# Side-chain substitutions in a minibinder against kynurenine formamidase

## The starting design

The starting design is a 72-residue minibinder that rests two helices against bacterial kynurenine formamidase.

Target sequence: MSHWLDISAPLSVKTASFPGDTPFTRIWTSNMNEGAICNVSAFSMSPHVGTHADAPYHYGDEGATMEEADLSLYIGRARVIDVSHVNGLITKEDLAQHDLRSVSRLLVRTNSYPDIEYFTKTYSAFAPDAVDYLAELGIRLVGIDTPSVDPSTSKDLPAHQRFRIHGMRILETLRLAHVDCGDYELIALPLRIVGSDASPIRAVLRAV

Starting binder sequence: MTEEDRENAERVAAAYKQFADQIFSNHPSKLDELFRQARDYFKRQYGELGLTAVELTVKNDAGEELTVRLDI

Predicted structure:
């Protein structure tokens, strides 16, 4: 039986944002419990809240915006690996322990950001040489279960810049604790938000 | 609170004000719900960093102003 595993964080008013970013906020502008004929809400949020895809524009001023995304990057075979033994930066050496030949989409479990309702500053992130290594292997999409591919204290976003240089794409705040390592069919389509630096996504996996 | 923490909280407050101005103009009876969400968010993310209160001034399209204090 094929079953879709949801690897998305719940998106709610409780979801933590990167410090200073606009949180998810929702107001019900029409409620059936108050006599309206339907329920309607409005919400605001940074597109980087919760499980999301970064557009190249996020990390390069001349980069493509979200509506220009090559959708084929966000649908297809993906491999889930575990690096939860790593504290801090994930290095080339850490990734070299895995057979990543013929992988074009890689999802990396750190288990270093378990609570999506509180922003933890100390999550694992990529060393720049790790990103270069993945690029050498032909990987084009990288997902991680942390709020960023760079440490929260970063002043210059060195991992993002390696993604920019290699033309690679990023998924962040995936939920991977309940997922076995291995190969899956991934769907993680971004929304067609004109001019945007990121998009919320509903990321799902199906066993192959 | 560090100066960076305070700056981050101020940006979040400005974001809440921007949305609240629209709610004040179009659905003023829903402002209390928005303020509750904001207080809860500030408590959750900034309470342990030393934030004790946030003041929001919201303004509708008729020029009316409302200032509320969110105790954290």
């Amino acid at each position: 039986m094929s079953h879709w595993l949801d690897i998305s964080a719940p998106l709610s008013v409780k979801t933590a944002s990167f410090p200073g970013d606009t949180p998810f906020t929702r107001i019900w502008t029409s409620n059936m419990n108050e006599g309206a004929i339907c329920n309607v809400s409005a919400f605001s949020m940074s597109p980087h809240v919760g499980t999301h895809a970064d557009a190249p524009y996020h990390y390069g001023d001349e980069g493509a915006t979200m509506e220009e995304a090559d959708l084929s990057l966000y649908i297809g075979r993906a491999r889930v690996i575990d690096v939860s033994h790593v504290n801090g930066l994930i290095t080339k050496e850490d990734l070299a322990q895995h057979d990543l030949r013929s992988v074009s989409r890689l999802l990396v479990r750190t288990n270093s950001y378990p609570d999506i309702e509180y922003f933890t500053k100390t999550y694992s992130a990529f060393a720049p040489d790790a990103v270069d290594y993945l690029a050498e292997l032909g990987i084009r999409l990288v997902g991680i279960d942390t709020p960023s591919v760079d440490p929260s204290t970063s002043k210059d976003l060195p991992a993002h810049q390696r993604f920019r240089i290699h033309g690679m794409r990023i998924l962040e705040t995936l939920r991977l604790a309940h997922v076995d390592c291995g190969d899956y069919e991934l769907i993680a389509l971004p929304l067609r938000i004109v001019g945007s630096d990121a998009s919320p996504i509903r990321a799902v996996l199906r066993a192959v | 609170m560090t100066e960076e923490d305070r700056e981050n909280a101020e940006r979040v407050a400005a974001a809440y004000k921007q949305f609240a101005d629209q709610i004040f103009s179009n659905h003023p009876s829903k402002l209390d719900e928005l303020f509750r969400q904001a207080r809860d968010y500030f408590k959750r993310q900034y309470g342990e960093l030393g934030l004790t209160a946030v003041e929001l001034t919201v303004k509708n399209d008729a020029g009316e102003e409302l200032t509320v204090r969110l105790d954290i």

Helix 1 follows the target's P19–P23 loop onto a strand surface around T25 and I27. Helix 2 lies against the same strand and reaches the target's V13–S17 and E117–F119 loop segments. All structures and binding changes described here are computed, not measured in the laboratory. Each trial modifies the best design so far, called the parent.

## D5A/I23L

Binder D5 forms a salt bridge with target K121, and I23 touches target I27. With these substitutions, predicted binding is compromised. L23 still meets I27, but A5 has no stable partner, and binder R11 and Q45 each lose a contact. The missing charge pair is a plausible cause, although leucine's different shape may contribute.

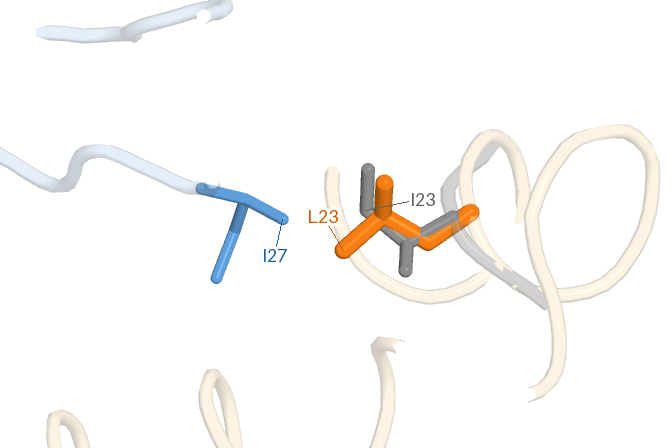
I23L beside target I27, with the old side chain gray, the new one orange and target residues blue. Here and below, any dashes link polar atoms that lie close in one sampled model; the description keeps to bonds found in a majority of the models.

## R11L/A15S

In helix 1, R11 lies against target G20 and A15 against target T22. The prediction shows essentially no change from the parent, which is retained. L11 keeps the G20 contact, while the S15 hydroxyl adds a hydrogen bond to T22. Either both changes matter little or their effects cancel.

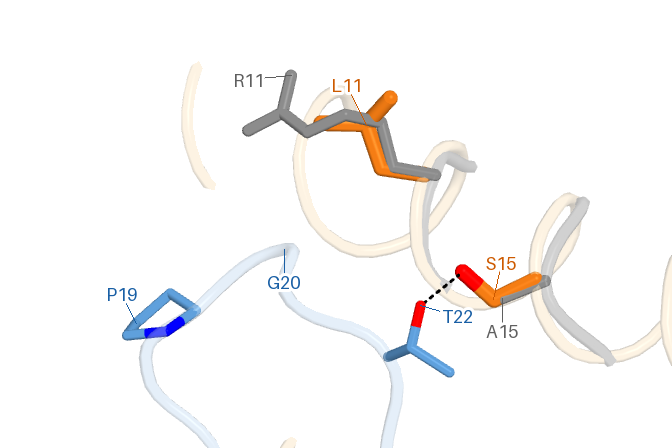
R11L and A15S with target P19, G20 and T22.

## A14Q/A15S

Binder A14 has no stable target contact, while its neighbor A15 touches target T22. This variant is predicted to bind better and becomes the parent. Q14 stays out of the interface, and S15 again hydrogen-bonds to T22. A small hydroxyl side chain plausibly suits the threonine, but the same bond brought no net gain alongside R11L, so serine cannot take sole credit.

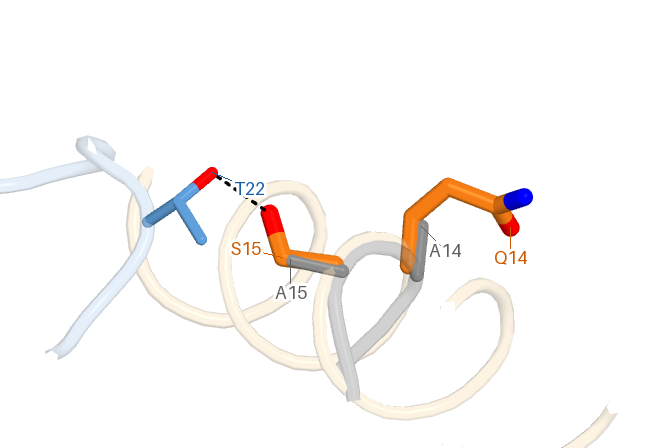
A15S and A14Q with target T22.

## Y16S/F19K

Two aromatic residues of helix 1 change: Y16 covers target P23 and T25, and F19 spans target T25, I27, A42, F43 and S44. The computed verdict is a large loss. The variant cannot be placed reliably, so its contacts are unknown. Removing both rings probably sacrifices much of the buried surface, and burying a lysine's charge would add a penalty.

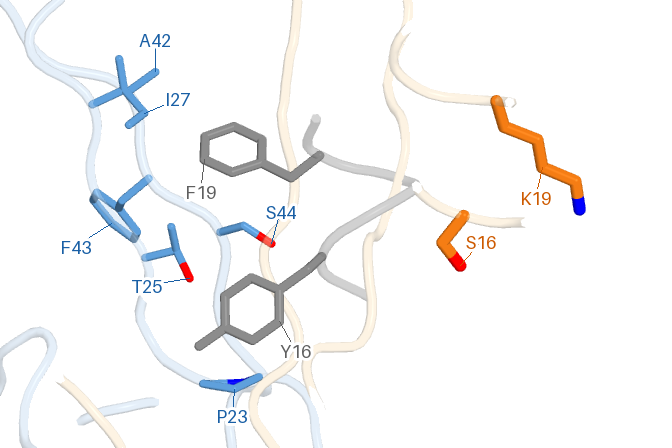
F19K and Y16S, superimposed on the parent's pose, with target P23, T25, I27 and A42–S44.

## N8D/V12I

Binder N8 touches target P19 and G20, and V12 touches target G20 and P23. Set against the parent, the variant is predicted to be an equivalent binder and is not kept. Both replacements preserve these contacts, while helix 2 gains contacts with target A16, T25 and Y118. The loop appears to accommodate a negative charge and an extra carbon without rewarding them.

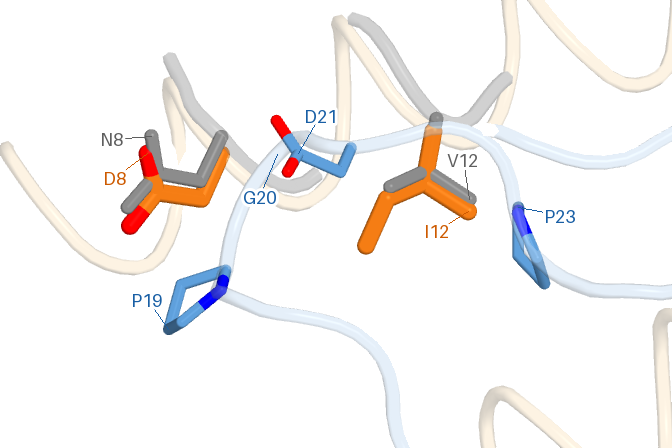
V12I and N8D with target P19, G20, D21 and P23.

## N8Q/F19Q

Glutamine replaces binder N8, beside target P19 and G20, and F19, on the target's strand surface. Binding would probably be little affected, and the parent stays. Q8 touches only P19. Q19 keeps T25 and S44 and hydrogen-bonds to T25, while binder E33 gains a bond to the backbone of target W28. These polar interactions may compensate for the lost ring.

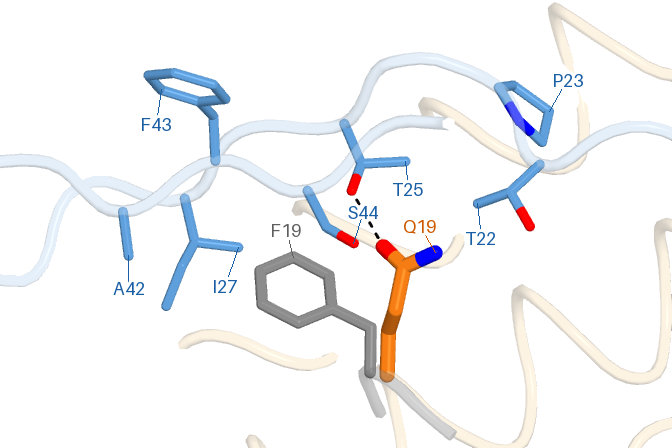
F19Q with target T22, P23, T25, I27 and A42–S44.

## T2S/I23V

Binder T2, in the N-terminal loop, has no stable target contact, whereas I23 rests against target I27. The prediction is an improvement, and this variant becomes the parent. S2 remains free, and V23 only grazes I27. A smaller side chain may let the helices settle more comfortably, but the contacts do not establish why the pair helps.

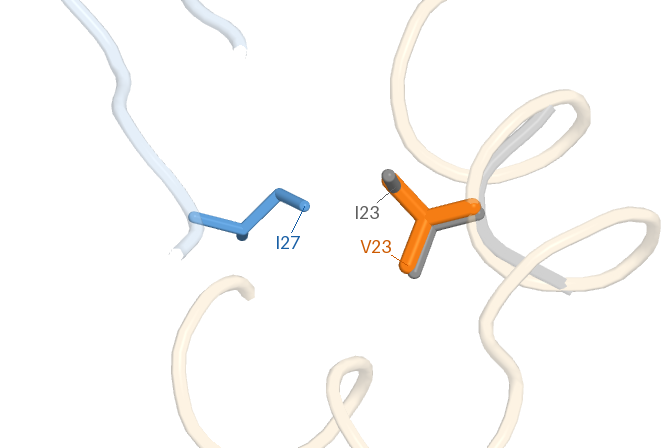
I23V beside target I27.

## E4D/Q37E

In this parent, E4 forms a salt bridge with target K155. Q37, in helix 2, touches target V13 and hydrogen-bonds to the backbone of target R26. The variant is predicted to bind far worse. The shorter D4 loses K155, and E37 keeps V13 but loses the backbone bond. Glutamine's amide can donate a hydrogen bond and a charged carboxylate cannot, which may explain part of the loss.

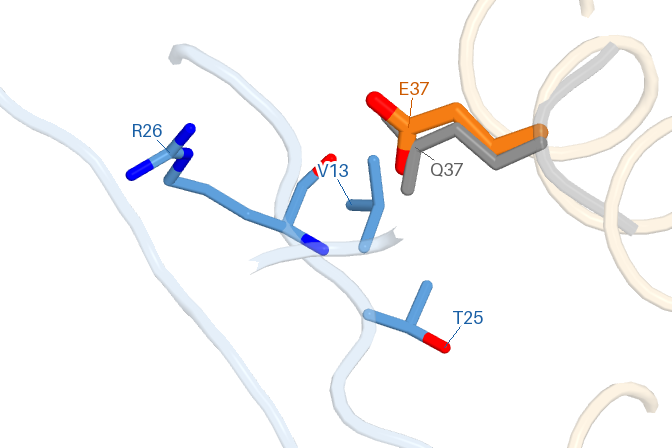
Q37E with target V13, T25 and R26.

## Q37S/R44K

Binder Q37 contacts target V13 and the R26 backbone, while R44 bonds to the V13 backbone and touches target K14. The computed result is a loss. S37 only brushes V13 and T25. K44 bonds instead to the backbones of target K14 and E117, and binder D5, R11 and Y41 each lose an interaction. Serine is probably too short to replace glutamine, though the rearrangement around K44 may also cost.

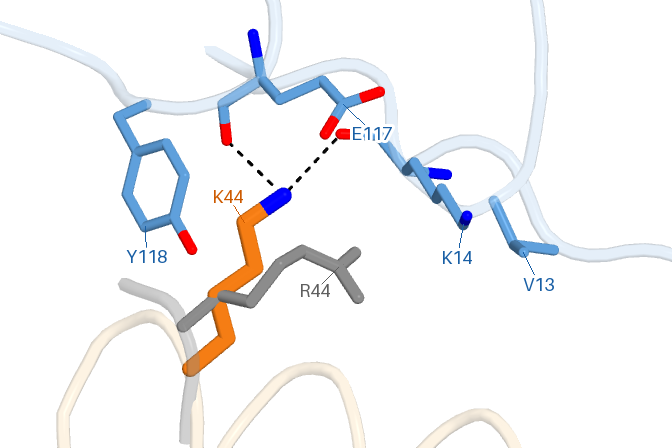
R44K with target V13, K14, E117 and Y118.

## E3P/L34V

E3, at the start of helix 1, has no stable target partner; L34, in helix 2, now touches target T25. Compared with the parent, the variant is a stronger predicted binder and replaces it. P3 makes no contact, and V34 keeps T25. Binder H27 gains target I27, while Q45 loses target A16. Proline often suits a helix's first turn, and valine may permit a closer fit, but their contributions cannot be separated.

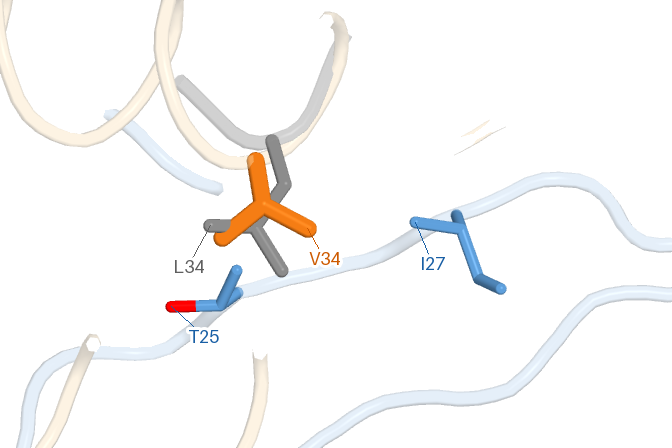
L34V with target T25 and I27.

## E48D/V68K

Neither binder E48, in helix 2, nor V68, in the second strand, has a stable target contact. Predicted binding is essentially untouched, and the substitutions are not adopted. Both new residues stay clear of the target, and binder Q45 regains target A16. Their distance from the interface probably explains the tolerance.

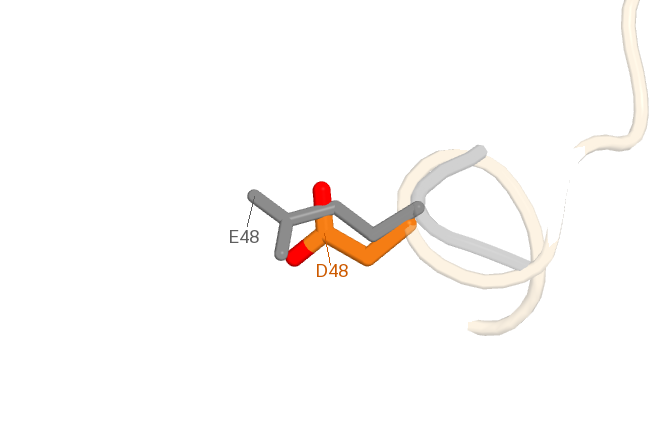
E48D, with no target residue close enough to be drawn.

## Y16W/F19H

Binder Y16 covers target P23 and T25, and F19 now contacts target T25, I27, F43 and S44. The prediction is a large regression from the parent. W16 retains tyrosine's partners, whereas H19 keeps only T25, to which it hydrogen-bonds. Reduced coverage may contribute, but glutamine was tolerated at 19 with a similar bond, so tryptophan's bulk is also suspect.

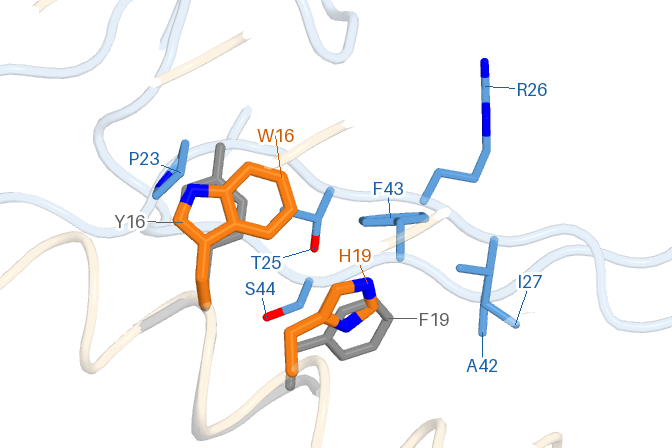
F19H and Y16W with target P23, T25–I27 and A42–S44.

## E4R/N8T

Binder E4 pairs with target K155, and N8 lies against target P19 and G20. This variant is expected to bind about as well, leaving the parent in place. T8 preserves both loop contacts, while R4 loses the salt bridge. That bridge therefore seems dispensable, pointing to Q37E as the likelier source of the loss with E4D/Q37E.

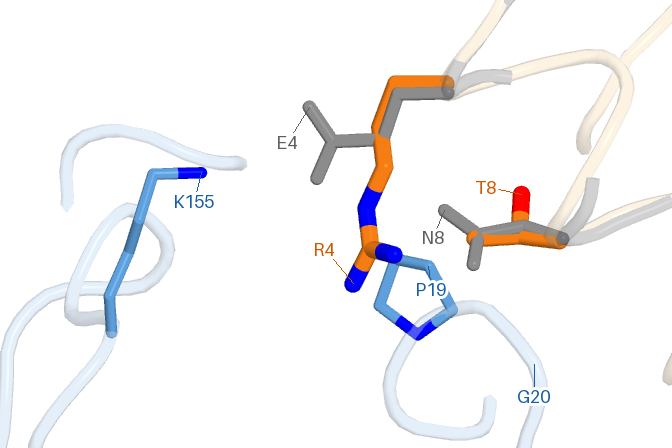
N8T and E4R with target P19, G20 and K155.

## F19I/Y41K

Binder F19 spans the strand surface, while Y41 touches target P23 and hydrogen-bonds to the backbone of target S17. The computed outcome is a large loss. I19 reaches only T25 and S44, and K41 bonds instead to the backbones of target V13 and T15. Binder R44 shifts toward target D115 and E117, and Y16 loses T25. The new polar contacts apparently cannot replace the fit of two rings.

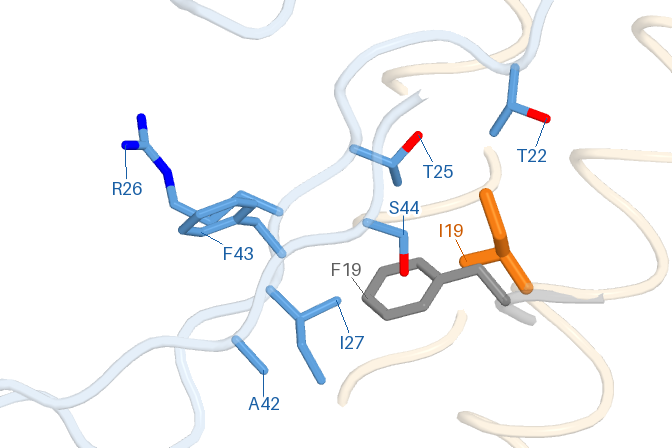
F19I with target T22, T25–I27 and A42–S44.

## N8Q/F19M

Binder N8 touches target P19 and G20, and F19 touches target T25, I27, F43 and S44. Relative to the parent, this is a much weaker predicted binder, with no dependable placement on the target. N8Q was tolerated alongside F19Q, which casts suspicion on methionine, although the parent has since changed. Methionine may fail because it offers neither a flat ring nor glutamine's hydrogen-bonding amide.

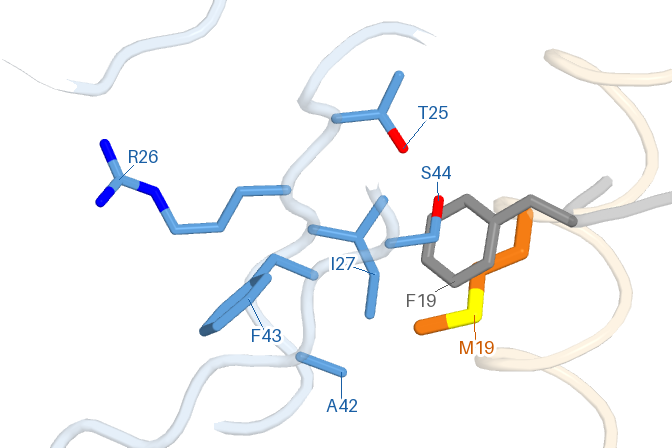
F19M with target T25–I27 and A42–S44.

## K30N/Y46F

In helix 2, K30 lies against target I27 and W28, bonds to the W28 backbone and forms a salt bridge with target E34. Binder Y46 only skims target P19 and G20. With both replaced, binding would probably be severely compromised. The modelled arrangement is too uncertain to yield contacts. Asparagine lacks lysine's reach and charge, making K30N the likelier cause, though the lost tyrosine hydroxyl may matter.

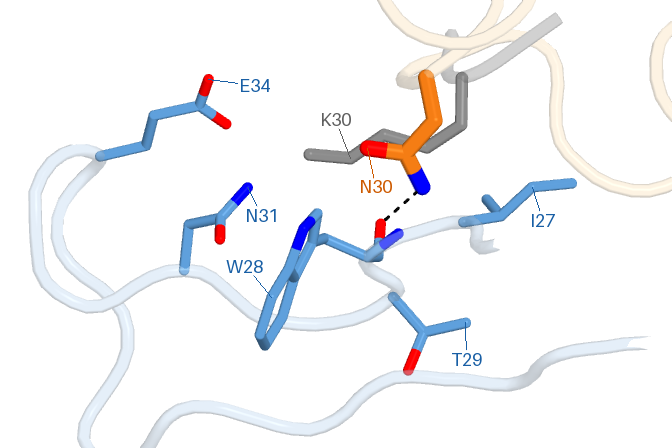
K30N with target I27, W28, T29, N31 and E34.

## Y16H/E33Y

Binder Y16 covers target P23 and T25, and E33 touches target I27. The prediction falls far below the parent. H16 keeps only P23, while Y33 retains I27, adds target W28 and hydrogen-bonds to target N31. Either the smaller ring at 16 costs more than these additions repay, or tyrosine at 33 disturbs the fit.

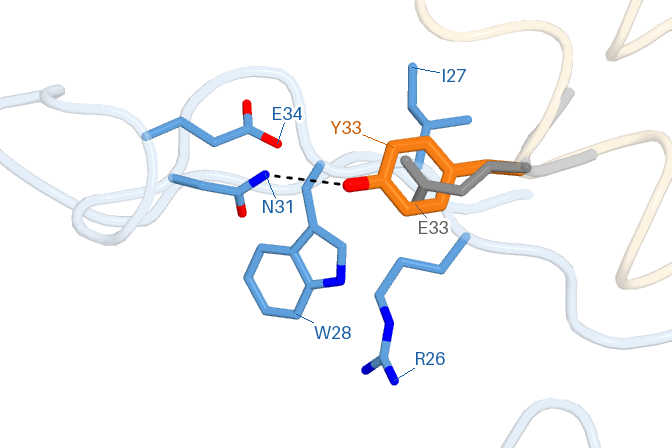
E33Y with target R26, I27, W28, N31 and E34.

## The resulting design

The best design carries T2S/E3P/A14Q/A15S/I23V/L34V. It is predicted to bind far better than the start, with a confidently modelled interface.

Final binder sequence: MSPEDRENAERVAQSYKQFADQVFSNHPSKLDEVFRQARDYFKRQYGELGLTAVELTVKNDAGEELTVRLDI

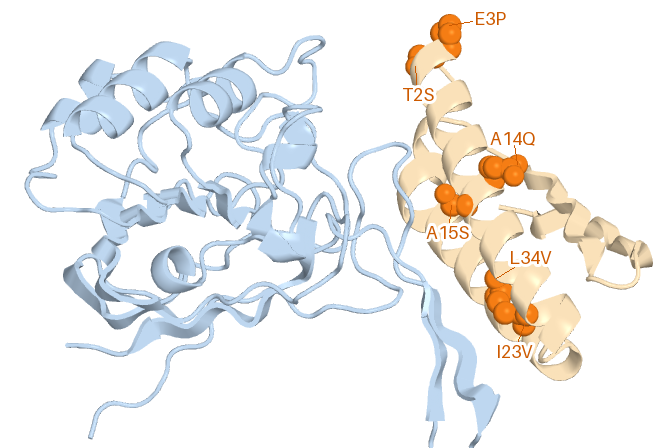
The final complex, with the target pale blue, the binder pale orange and side chains that differ from the start as orange spheres.

## What the target wants from a binder

The predictions favor aromatic coverage of the target's P23 and adjoining strand surface by binder Y16, F19 and Y41. Every variant replacing Y16 or Y41 fares far worse, and glutamine is the only replacement tolerated at 19. Around these rings, the predictions favor long polar side chains that reach the target's backbone: K30 to W28, with its charge paired to target E34; Q37 to R26; and R44 to V13.

Small residues accompany the predicted gains: serine at binder position 15, bonding to target T22, and valines at 23 and 34, beside target I27 and T25. Binder positions 4, 8, 11 and 12 appear more permissive, as do 48 and 68 outside the interface.

The predictions argue against shortening or neutralizing binder K30, making Q37 acidic or small, giving up aromatic fit merely to add polar contacts and, less firmly, removing the bridge from binder D5 to target K121. Because all substitutions come in pairs, each single-position preference remains an inference.